# How a three-helix minibinder meets a ChrR-like cupin domain

The target is the ChrR-like cupin domain-containing protein from Thiomonas.

Target sequence: MYSPLALNLAEISTNPDSLTWEAHDSIGRKGTRIHRLFQSEKLGQQVALVHCAPGSYAQSHFHEGHESFYVLEGCFEDESGRYGKGQLVVYPPGSQHSWSCPEGALIYVVWGGPVSARNKN

Starting binder sequence: SEFEAELARLANRRTRRRLMRRYRRAERATAKYSPGEQRRVLRSFREYLRHRAREIRAEEEAAQ

The predicted pose of the binder on its target:
């Protein structure tokens, strides 16, 4: 039997420093930190909180599985729109986008599969 | 500005205006940082926006 992990996201939104954050930057992604709640290695699935500092961004990348995120604070912007606190955004498998958080953001994110740069050819 | 002029050479007016709005929001949001830290963040963000401008132009040309 697997014990659940339960968090109060409203409390975390008001005090994100109550969590431990790891750097999440990579080639093409700057200004991000992550708190992982779940990660499958075989399927590439993840559940996490991502903190995006003001001026953070990610270059174009590809989602093999779905990506869903819920904006807890701040604003997330990509080609499809600008999303603020309280919005849930779901991208189907095979989606691709570039994003930035000029004012910063705190998001809850689920990746249903691997995320990769578009350099597969 | 110098950066805005650079974007004008990379992208059409609509795209330039969109990307400049993002830049100005980041500029305001980092105004509380030390001048050195703000400069570092905005330099990185400008590189991202230039790259984004080139991608949009390429996408538009491929769609013609």
């Amino acid at each position: 039997m697997y014990s659940p992990l339960a968090l109060n996201l409203a409390e975390i939104s008001t005090n994100p420093d109550s969590l431990t954050w790891e750097a999440h930057d990579s080639i093409g992604r700057k200004g991000t930190r992550i708190h992982r709640l779940f990660q499958s290695e075989k399927l590439g699935q993840q559940v996490a909180l991502v903190h995006c500092a003001p001026g953070s961004y990610a270059q174009s990348h590809f989602h093999e599985g779905h990506e869903s995120f819920y904006v807890l604070e701040g604003c997330f912007e990509d080609e499809s729109g600008r999303y603020g606190k309280g919005q849930l955004v779901v991208y189907p498998p095979g989606s691709q986008h570039s994003w930035s958080c000029p004012e910063g953001a705190l998001i809850y994110v689920v990746w249903g599969g691997p995320v990769s740069a578009r350099n597969k050819n | 500005s110098e950066f805005e002029a650079e974007l004008a050479r990379l992208a059409n007016r609509r795209t330039r205006r969109r990307l400049m709005r993002r830049y100005r929001r980041a500029e305001r949001a980092t105004a509380k940082y030390s001048p050195g830290e703000q400069r570092r963040v905005l330099r990185s963000f400008r590189e991202y926006l230039r790259h984004r401008a080139r991608e949009i132009r390429a996408e538009e040309e491929a769609a013609q």

Every structure and every effect on binding described here was computed; none of it rests on a laboratory measurement.

## Helix 2 opposite Pro102

The starting binder served as the first running best, the design against which each new one was compared. The first substitution was alanine 26 to methionine. Ala26 sits on the binder's helix 2, where its small side chain rested against the target's Pro102. If alanine 26 were changed to methionine, binding of this binder to the target would probably be badly compromised, according to the prediction. The model did not settle on a reliable placement for the variant, so there were no new contacts to interpret. One plausible reason is size: methionine is much longer than alanine and may not have fitted where the helix ran close to the target. The running best stayed as it was.

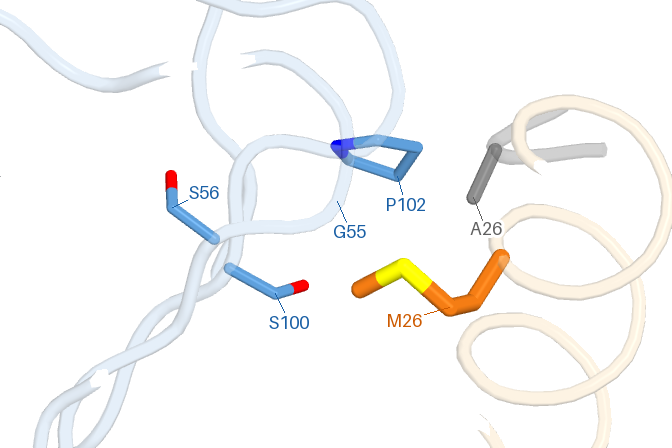
Alanine 26 to methionine, with the old side chain in gray, the new one in orange, and the target's Gly55, Ser56, Ser100 and Pro102 in blue. In every panel, a dashed line is a polar contact in that particular model; the text follows the consensus of the predictions, so the two can differ.

## The loop and the outer part of helix 3

The next design carried two substitutions, tyrosine 33 to alanine and glutamate 55 to asparagine. Tyr33 lies in the loop between helices 2 and 3 and made only slight contact with the target's Pro54. Glu55, on helix 3, grazed the target's Ser60. Applied to this binder, the pair was predicted to be strongly detrimental to binding the target. Neither Ala33 nor Asn55 kept a steady contact. Alanine did remove a large aromatic side chain and asparagine a negative charge, but the contacts lost were so faint that they do not explain a drop of this size. Nor can the two changes be told apart here. The running best was kept.

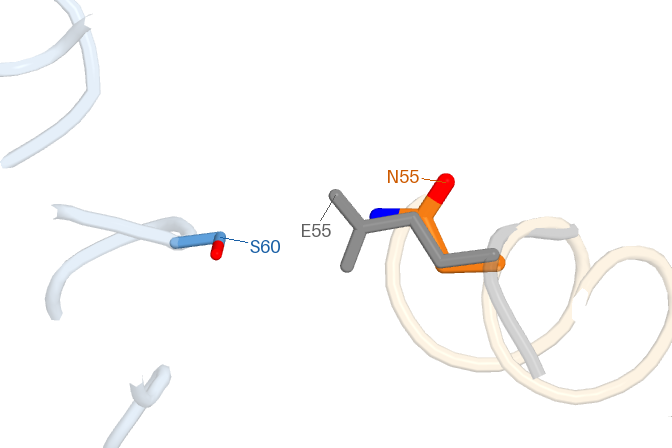
Glutamate 55 to asparagine, shown beside the target's Ser60.

## Helix 3 across the target's strands

Another paired design changed valine 41 to serine and tyrosine 48 to histidine, both on helix 3. Val41 only skimmed the target's Pro54 and Gly55. Tyr48 was far more engaged: it lay against the target's Tyr57, Gln59 and Ser100, and its side chain hydrogen-bonded to the backbone of Trp99. The way I see it, this pair was a loss for binding, as far as the prediction goes. Ser41 touched the same two residues as lightly as valine had. His48 still packed on Tyr57, but the other contacts were gone. The smaller ring of histidine probably covered less of the surface, although the effect of Ser41 was not tested separately. The running best did not change.

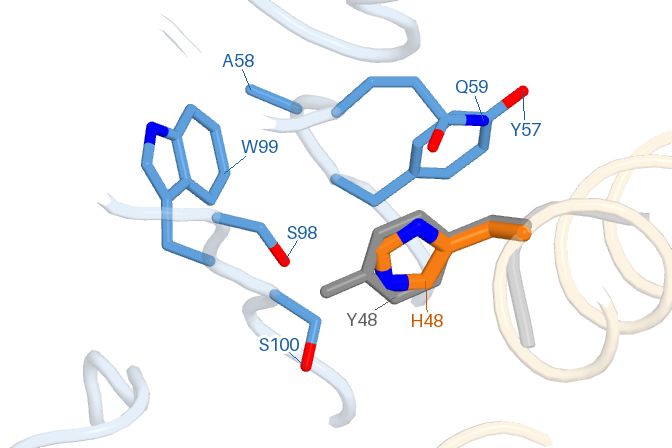
Tyrosine 48 to histidine, with the target's Tyr57, Ala58, Gln59, Ser98, Trp99 and Ser100.

Position 48 changed again in the next design, this time from tyrosine to valine, together with alanine 29 to valine on helix 2. Ala29 rested on the target's Pro54 and Glu103, while Tyr48 had the broad set of contacts just described. The combined change seemed to hurt, and the predicted loss was large. No dependable pose emerged, so what the two valines would touch is unknown. Valine has neither the aromatic ring nor the hydroxyl of tyrosine, which may have mattered at position 48, but the added bulk at position 29 could have contributed too. Neither substitution was carried forward.

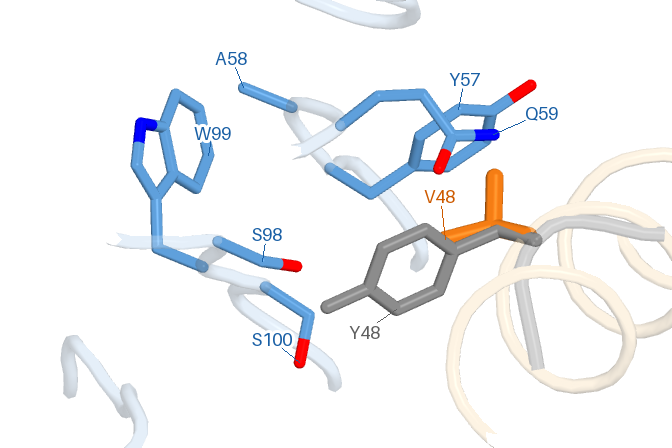
Tyrosine 48 to valine, the variant laid onto the earlier design's pose, near the target's Tyr57, Ala58, Gln59, Ser98, Trp99 and Ser100.

The following design combined threonine 30 to serine with arginine 52 to tyrosine. Thr30, on helix 2, packed against the target's Pro54. Arg52, on helix 3, formed a salt bridge with the target's Glu79 and lay against it. The double variant was scored against the running best, and its predicted binding was judged worse. Ser30 made only light contact with Pro54. Tyr52 packed on Glu79 and also reached Ser98, while elsewhere the binder's Arg22 gained a hydrogen bond to Ser100 and its Tyr33 settled on Pro54. These additions did not rescue the design. A likely factor is that tyrosine, being uncharged, could not replace the salt bridge, though the share due to Ser30 remains open. The running best held.

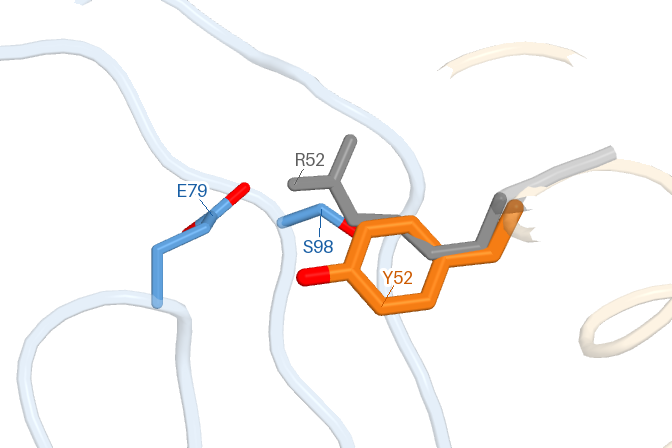
Arginine 52 to tyrosine, facing the target's Glu79 and Ser98.

Next came a single substitution, tyrosine 48 to isoleucine. In the running best, Tyr48 still covered the target's Tyr57, Gln59 and Ser100 and bonded to the backbone of Trp99. Introducing isoleucine was predicted to lower binding to the target sharply. Again the model gave no trustworthy placement, so there were no replacement contacts to compare. Because nothing else was altered, the loss can be assigned to this position. Isoleucine is greasy and fairly large but lacks an aromatic ring and a polar group, which suggests that bulk alone was not enough here. Tyrosine stayed.

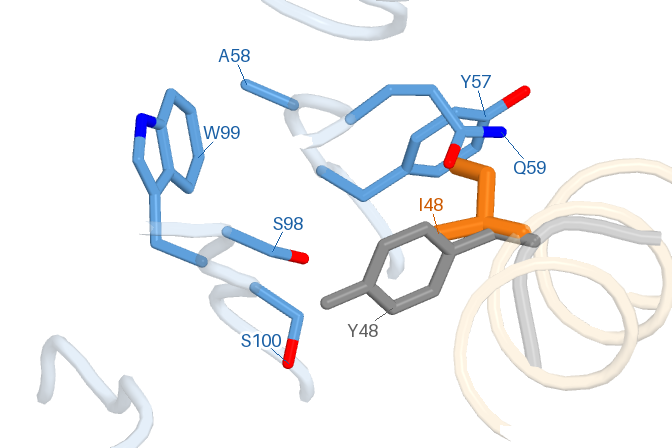
Tyrosine 48 to isoleucine, the variant laid onto the earlier design's pose, with the target's Tyr57, Ala58, Gln59, Ser98, Trp99 and Ser100.

## The basic face of helix 2

The next design paired arginine 25 to lysine with histidine 51 to arginine. Arg25, on helix 2, made salt bridges to the target's Glu77 and Glu103 and packed on Arg82, Pro102 and Glu103, despite the like charge of Arg82 nearby. His51, on helix 3, packed on the target's Gln59 and hydrogen-bonded to it. If both changes were made, binding of this binder to the target would probably be compromised, the prediction suggested. Lys25 kept the bridge to Glu77 but lost the one to Glu103, retaining only packing there. Arg51 still lay on Gln59 without the hydrogen bond, and the binder's Arg22 no longer packed on Glu77. The lost salt bridge is a reasonable suspect, but the pair was not separated. The running best remained in place.

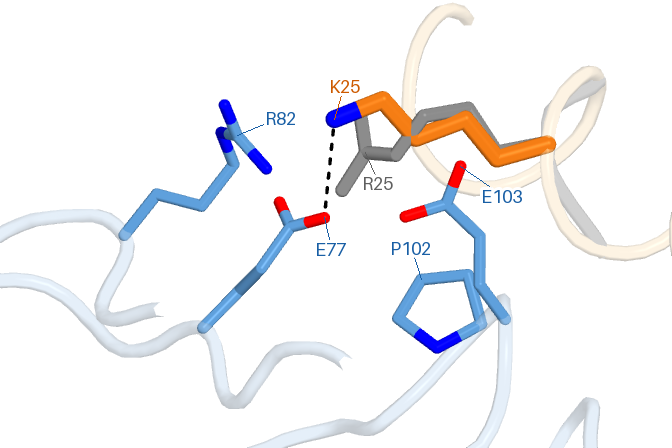
Arginine 25 to lysine, near the target's Glu77, Arg82, Pro102 and Glu103.

One helical turn earlier, arginine 22 was changed to lysine. Arg22 had formed a salt bridge with the target's Glu77 and packed on both Glu77 and Pro102. Applied to this binder, the substitution was predicted to be beneficial for binding the target. Lys22 kept the salt bridge but not the packing. Other contacts thinned as well: Ala29 left Pro54, Tyr48 lost its bond to the backbone of Trp99, and His51 lost its hydrogen bond to Gln59. Lysine's positive charge fits the preserved bridge, but the contacts do not explain why the design improved. Lys22 was carried forward, giving a new running best.

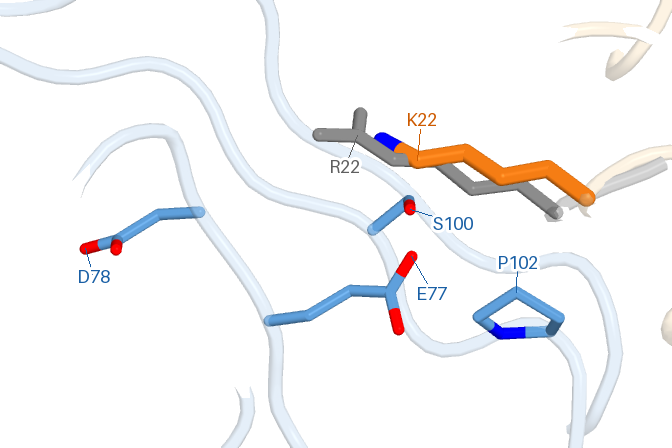
Arginine 22 to lysine, with the target's Glu77, Asp78, Ser100 and Pro102.

## Where helices 2 and 3 face Gly55 and Tyr57

Built on that design, the next one changed alanine 26 to valine and serine 44 to asparagine. Ala26 touched the target's Pro102, and Ser44, on helix 3, hydrogen-bonded to the target's Tyr57. The way I see it, this pair was a gain for binding, again by prediction only. Val26 packed on Gly55 as well as Pro102. Asn44 packed on Tyr57, with a hydrogen bond now made by the binder's backbone at that position, while Thr30 lost its packing on Pro54. The slightly larger side chains probably covered more of the target, but how much each contributed is unknown. Both were carried forward, and this design became the running best.

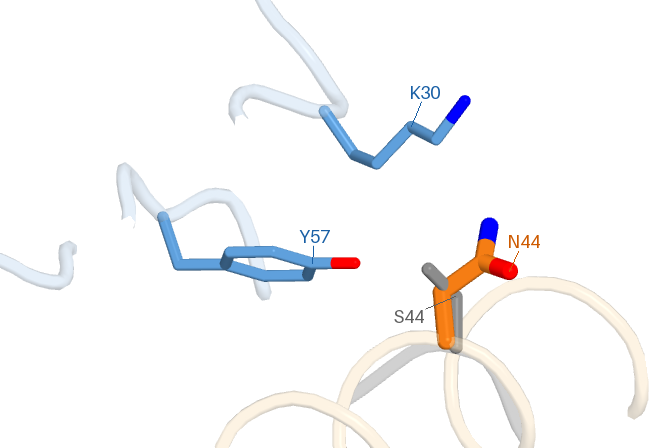
Serine 44 to asparagine, beside the target's Lys30 and Tyr57.

Position 25 was then revisited on its own, with arginine changed to phenylalanine. Arg25 still bridged the target's Glu77 and Glu103 and packed on Pro102 and Glu103, with Arg82 close by. The arginine 25 to phenylalanine change seemed to hurt, with a large predicted loss. No confident arrangement of the variant was found, so its contacts cannot be described. The likely reason is charge: phenylalanine cannot form salt bridges with the two glutamates, and being free of Arg82's repulsion evidently did not compensate. Arginine was retained.

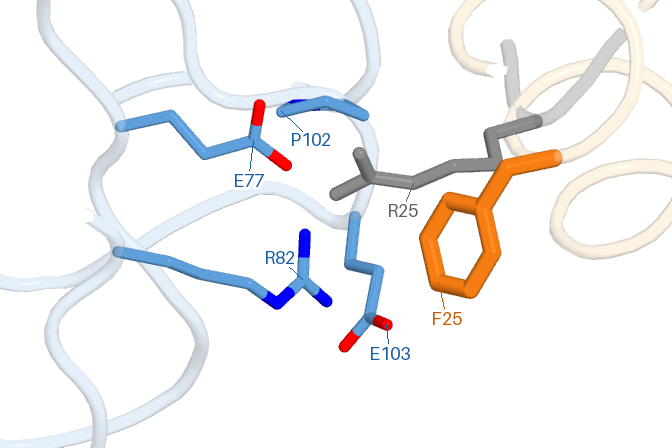
Arginine 25 to phenylalanine, with the target's Glu77, Arg82, Pro102 and Glu103.

Near the start of helix 3, valine 41 was changed to histidine. Val41 had made no more than glancing contact with the target's Pro54 and Gly55. The variant was scored against the running best, and its predicted binding was judged far worse. His41 held no steady contact. Around it, Thr30 regained packing on Pro54, while Arg25 and Ala29 both lost theirs on Glu103. Histidine is bulkier and more polar than valine, which may have disturbed the fit nearby, yet these modest shifts do not fully account for so large a drop. Valine stayed.

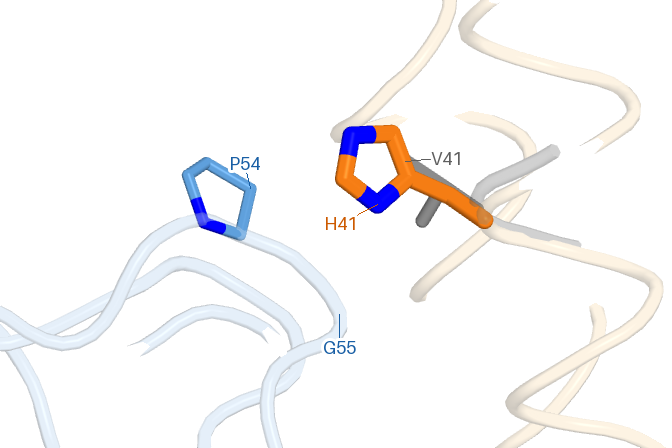
Valine 41 to histidine, near the target's Pro54 and Gly55.

The next design joined arginine 25 to asparagine with histidine 51 to glutamine. Arg25 held its two salt bridges, and His51 packed on the target's Gln59. Introducing both substitutions was predicted to lower binding to the target strongly. Asn25 merely brushed Pro102 and Glu103, Gln51 had only a faint contact with Gln59, and Ala29 regained packing on Pro54. Asparagine is neutral, so the loss of both salt bridges probably weighed against the design, in line with phenylalanine at the same position. The part played by Gln51 cannot be isolated. The running best was unchanged.

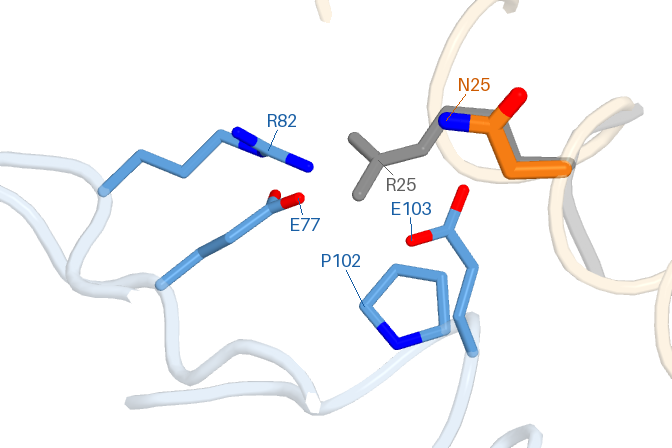
Arginine 25 to asparagine, facing the target's Glu77, Arg82, Pro102 and Glu103.

Farther along helix 2, alanine 29 was changed to glutamine. Ala29 packed on the target's Glu103. If this substitution were made, binding of this binder to the target would probably be severely compromised, by the model's estimate. Gln29 actually touched more, packing on both Pro54 and Glu103, but Arg25 lost its packing on Glu103. Glutamine is longer than alanine and may have crowded its neighbor, so the extra contact came with no predicted benefit. Alanine was kept.

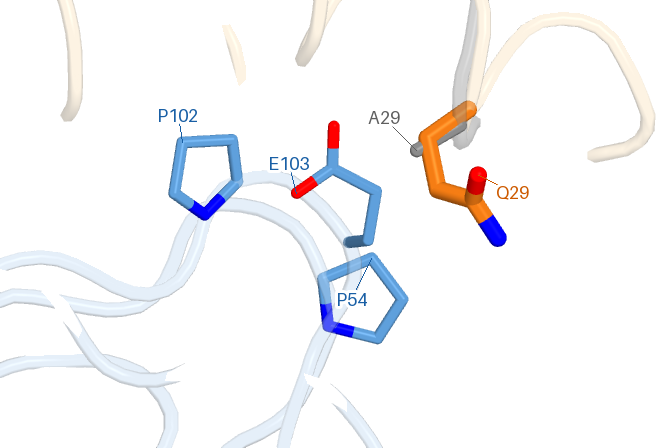
Alanine 29 to glutamine, with the target's Pro54, Pro102 and Glu103.

## The aromatic side chain at position 45

On helix 3, phenylalanine 45 was changed to tyrosine. Phe45 packed on the target's Gly55, Tyr57 and Ser100. Applied to this binder, the substitution was predicted to be about neutral for binding the target. Tyr45 kept all three packing contacts and added a hydrogen bond to Ser100. At the same time, the binder's Lys22 lost its own hydrogen bond to Ser100 and its packing on Pro102. The new polar contact was probably offset by those losses. With no clear advantage, tyrosine was not carried forward.

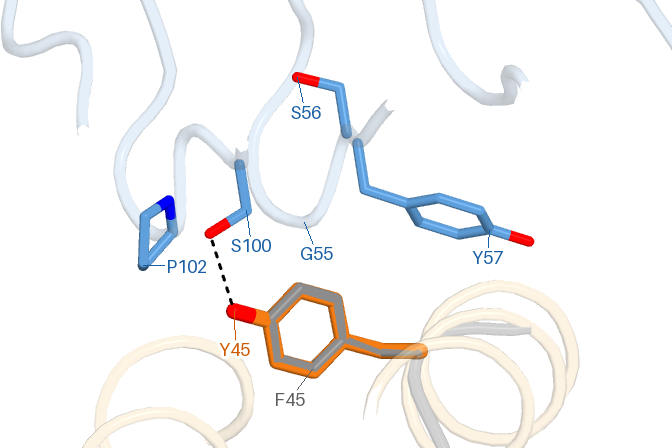
Phenylalanine 45 to tyrosine, with the target's Gly55, Ser56, Tyr57, Ser100 and Pro102.

The same phenylalanine 45 to tyrosine change was then combined with arginine 52 to tyrosine. Phe45 had the contacts just described, and Arg52 held its salt bridge with the target's Glu79. The way I see it, the combination was a loss for binding, in the model's view. Tyr45 behaved as it had alone, including the shifts at Lys22. Tyr52 packed on Glu79 without a salt bridge. Since Tyr45 alone was about neutral, the drop points to Tyr52 in this setting, probably because the charge pairing was lost. The running best kept both original residues.

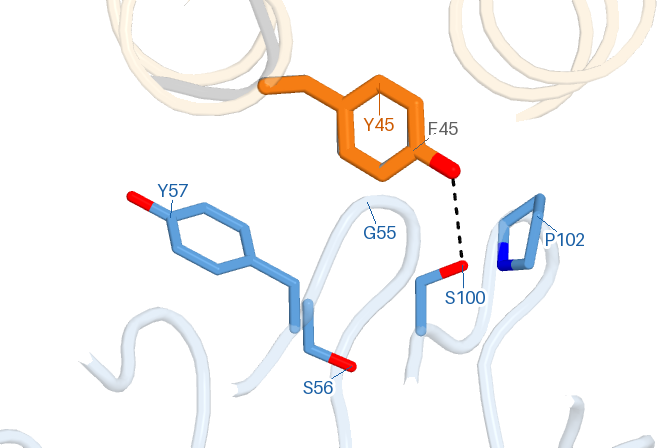
Phenylalanine 45 to tyrosine in the double variant, near the target's Gly55, Ser56, Tyr57, Ser100 and Pro102.

## The loop and the Gln59 contact

Another design changed tyrosine 33 to methionine and histidine 51 to isoleucine. Tyr33 barely reached the target's Pro54, and His51 packed on Gln59. The paired change seemed to do almost nothing to predicted binding. Met33 made the same slight contact with Pro54, Ile51 still packed on Gln59, and Thr30 regained its packing on Pro54. Both new side chains are sizable and hydrophobic, which probably let them preserve the original packing. Neither was carried forward.

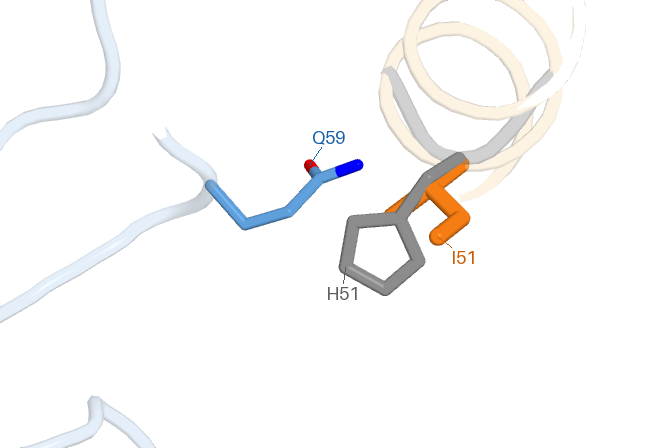
Histidine 51 to isoleucine, beside the target's Gln59.

## The best design overall

The best design was the starting binder with three substitutions: arginine 22 to lysine, alanine 26 to valine and serine 44 to asparagine. Its binding was predicted to be far better than that of the start, with a confidently modelled interface. In it, Lys22 bridged the target's Glu77, hydrogen-bonded to Ser100 and packed on Pro102.

Final binder sequence: SEFEAELARLANRRTRRRLMRKYRRVERATAKYSPGEQRRVLRNFREYLRHRAREIRAEEEAAQ

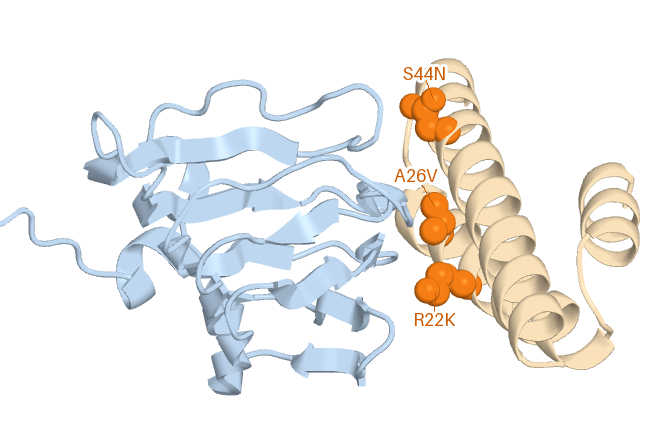
The whole final complex, with the target in pale blue, the binder in pale orange, and the side chains that differ from the start as orange spheres.

## What this target wants from a binder

The predictions favored a binder whose helix 2 offers positive charge to the target's Glu77 and Glu103. Position 25 was best as arginine: a neutral side chain there went with large losses, and even lysine, tested alongside another change, did worse. At position 22, lysine was preferred to arginine, for reasons the contacts leave unclear. Between these charges and the end of the helix, side chains should stay compact. Valine at position 26 was part of an improved pair, whereas methionine there and glutamine at position 29 were strongly disfavored.

On helix 3, position 48 called for tyrosine. Isoleucine alone was much worse, and histidine and valine also fell short in paired designs. Position 45 needed an aromatic side chain, with phenylalanine and tyrosine about equal. Arginine 52 appeared worth keeping opposite Glu79, while asparagine at position 44 came through only as part of the improved pair. Position 51 seemed more tolerant, provided it kept packing on Gln59.

Light contact was no guarantee of freedom: histidine at position 41 was costly, and changes at positions 33 and 55 were harmful together. Nor did added contacts ensure a better design. The predictions favor preserving the charge pairs and the central tyrosine first, then making small changes around them.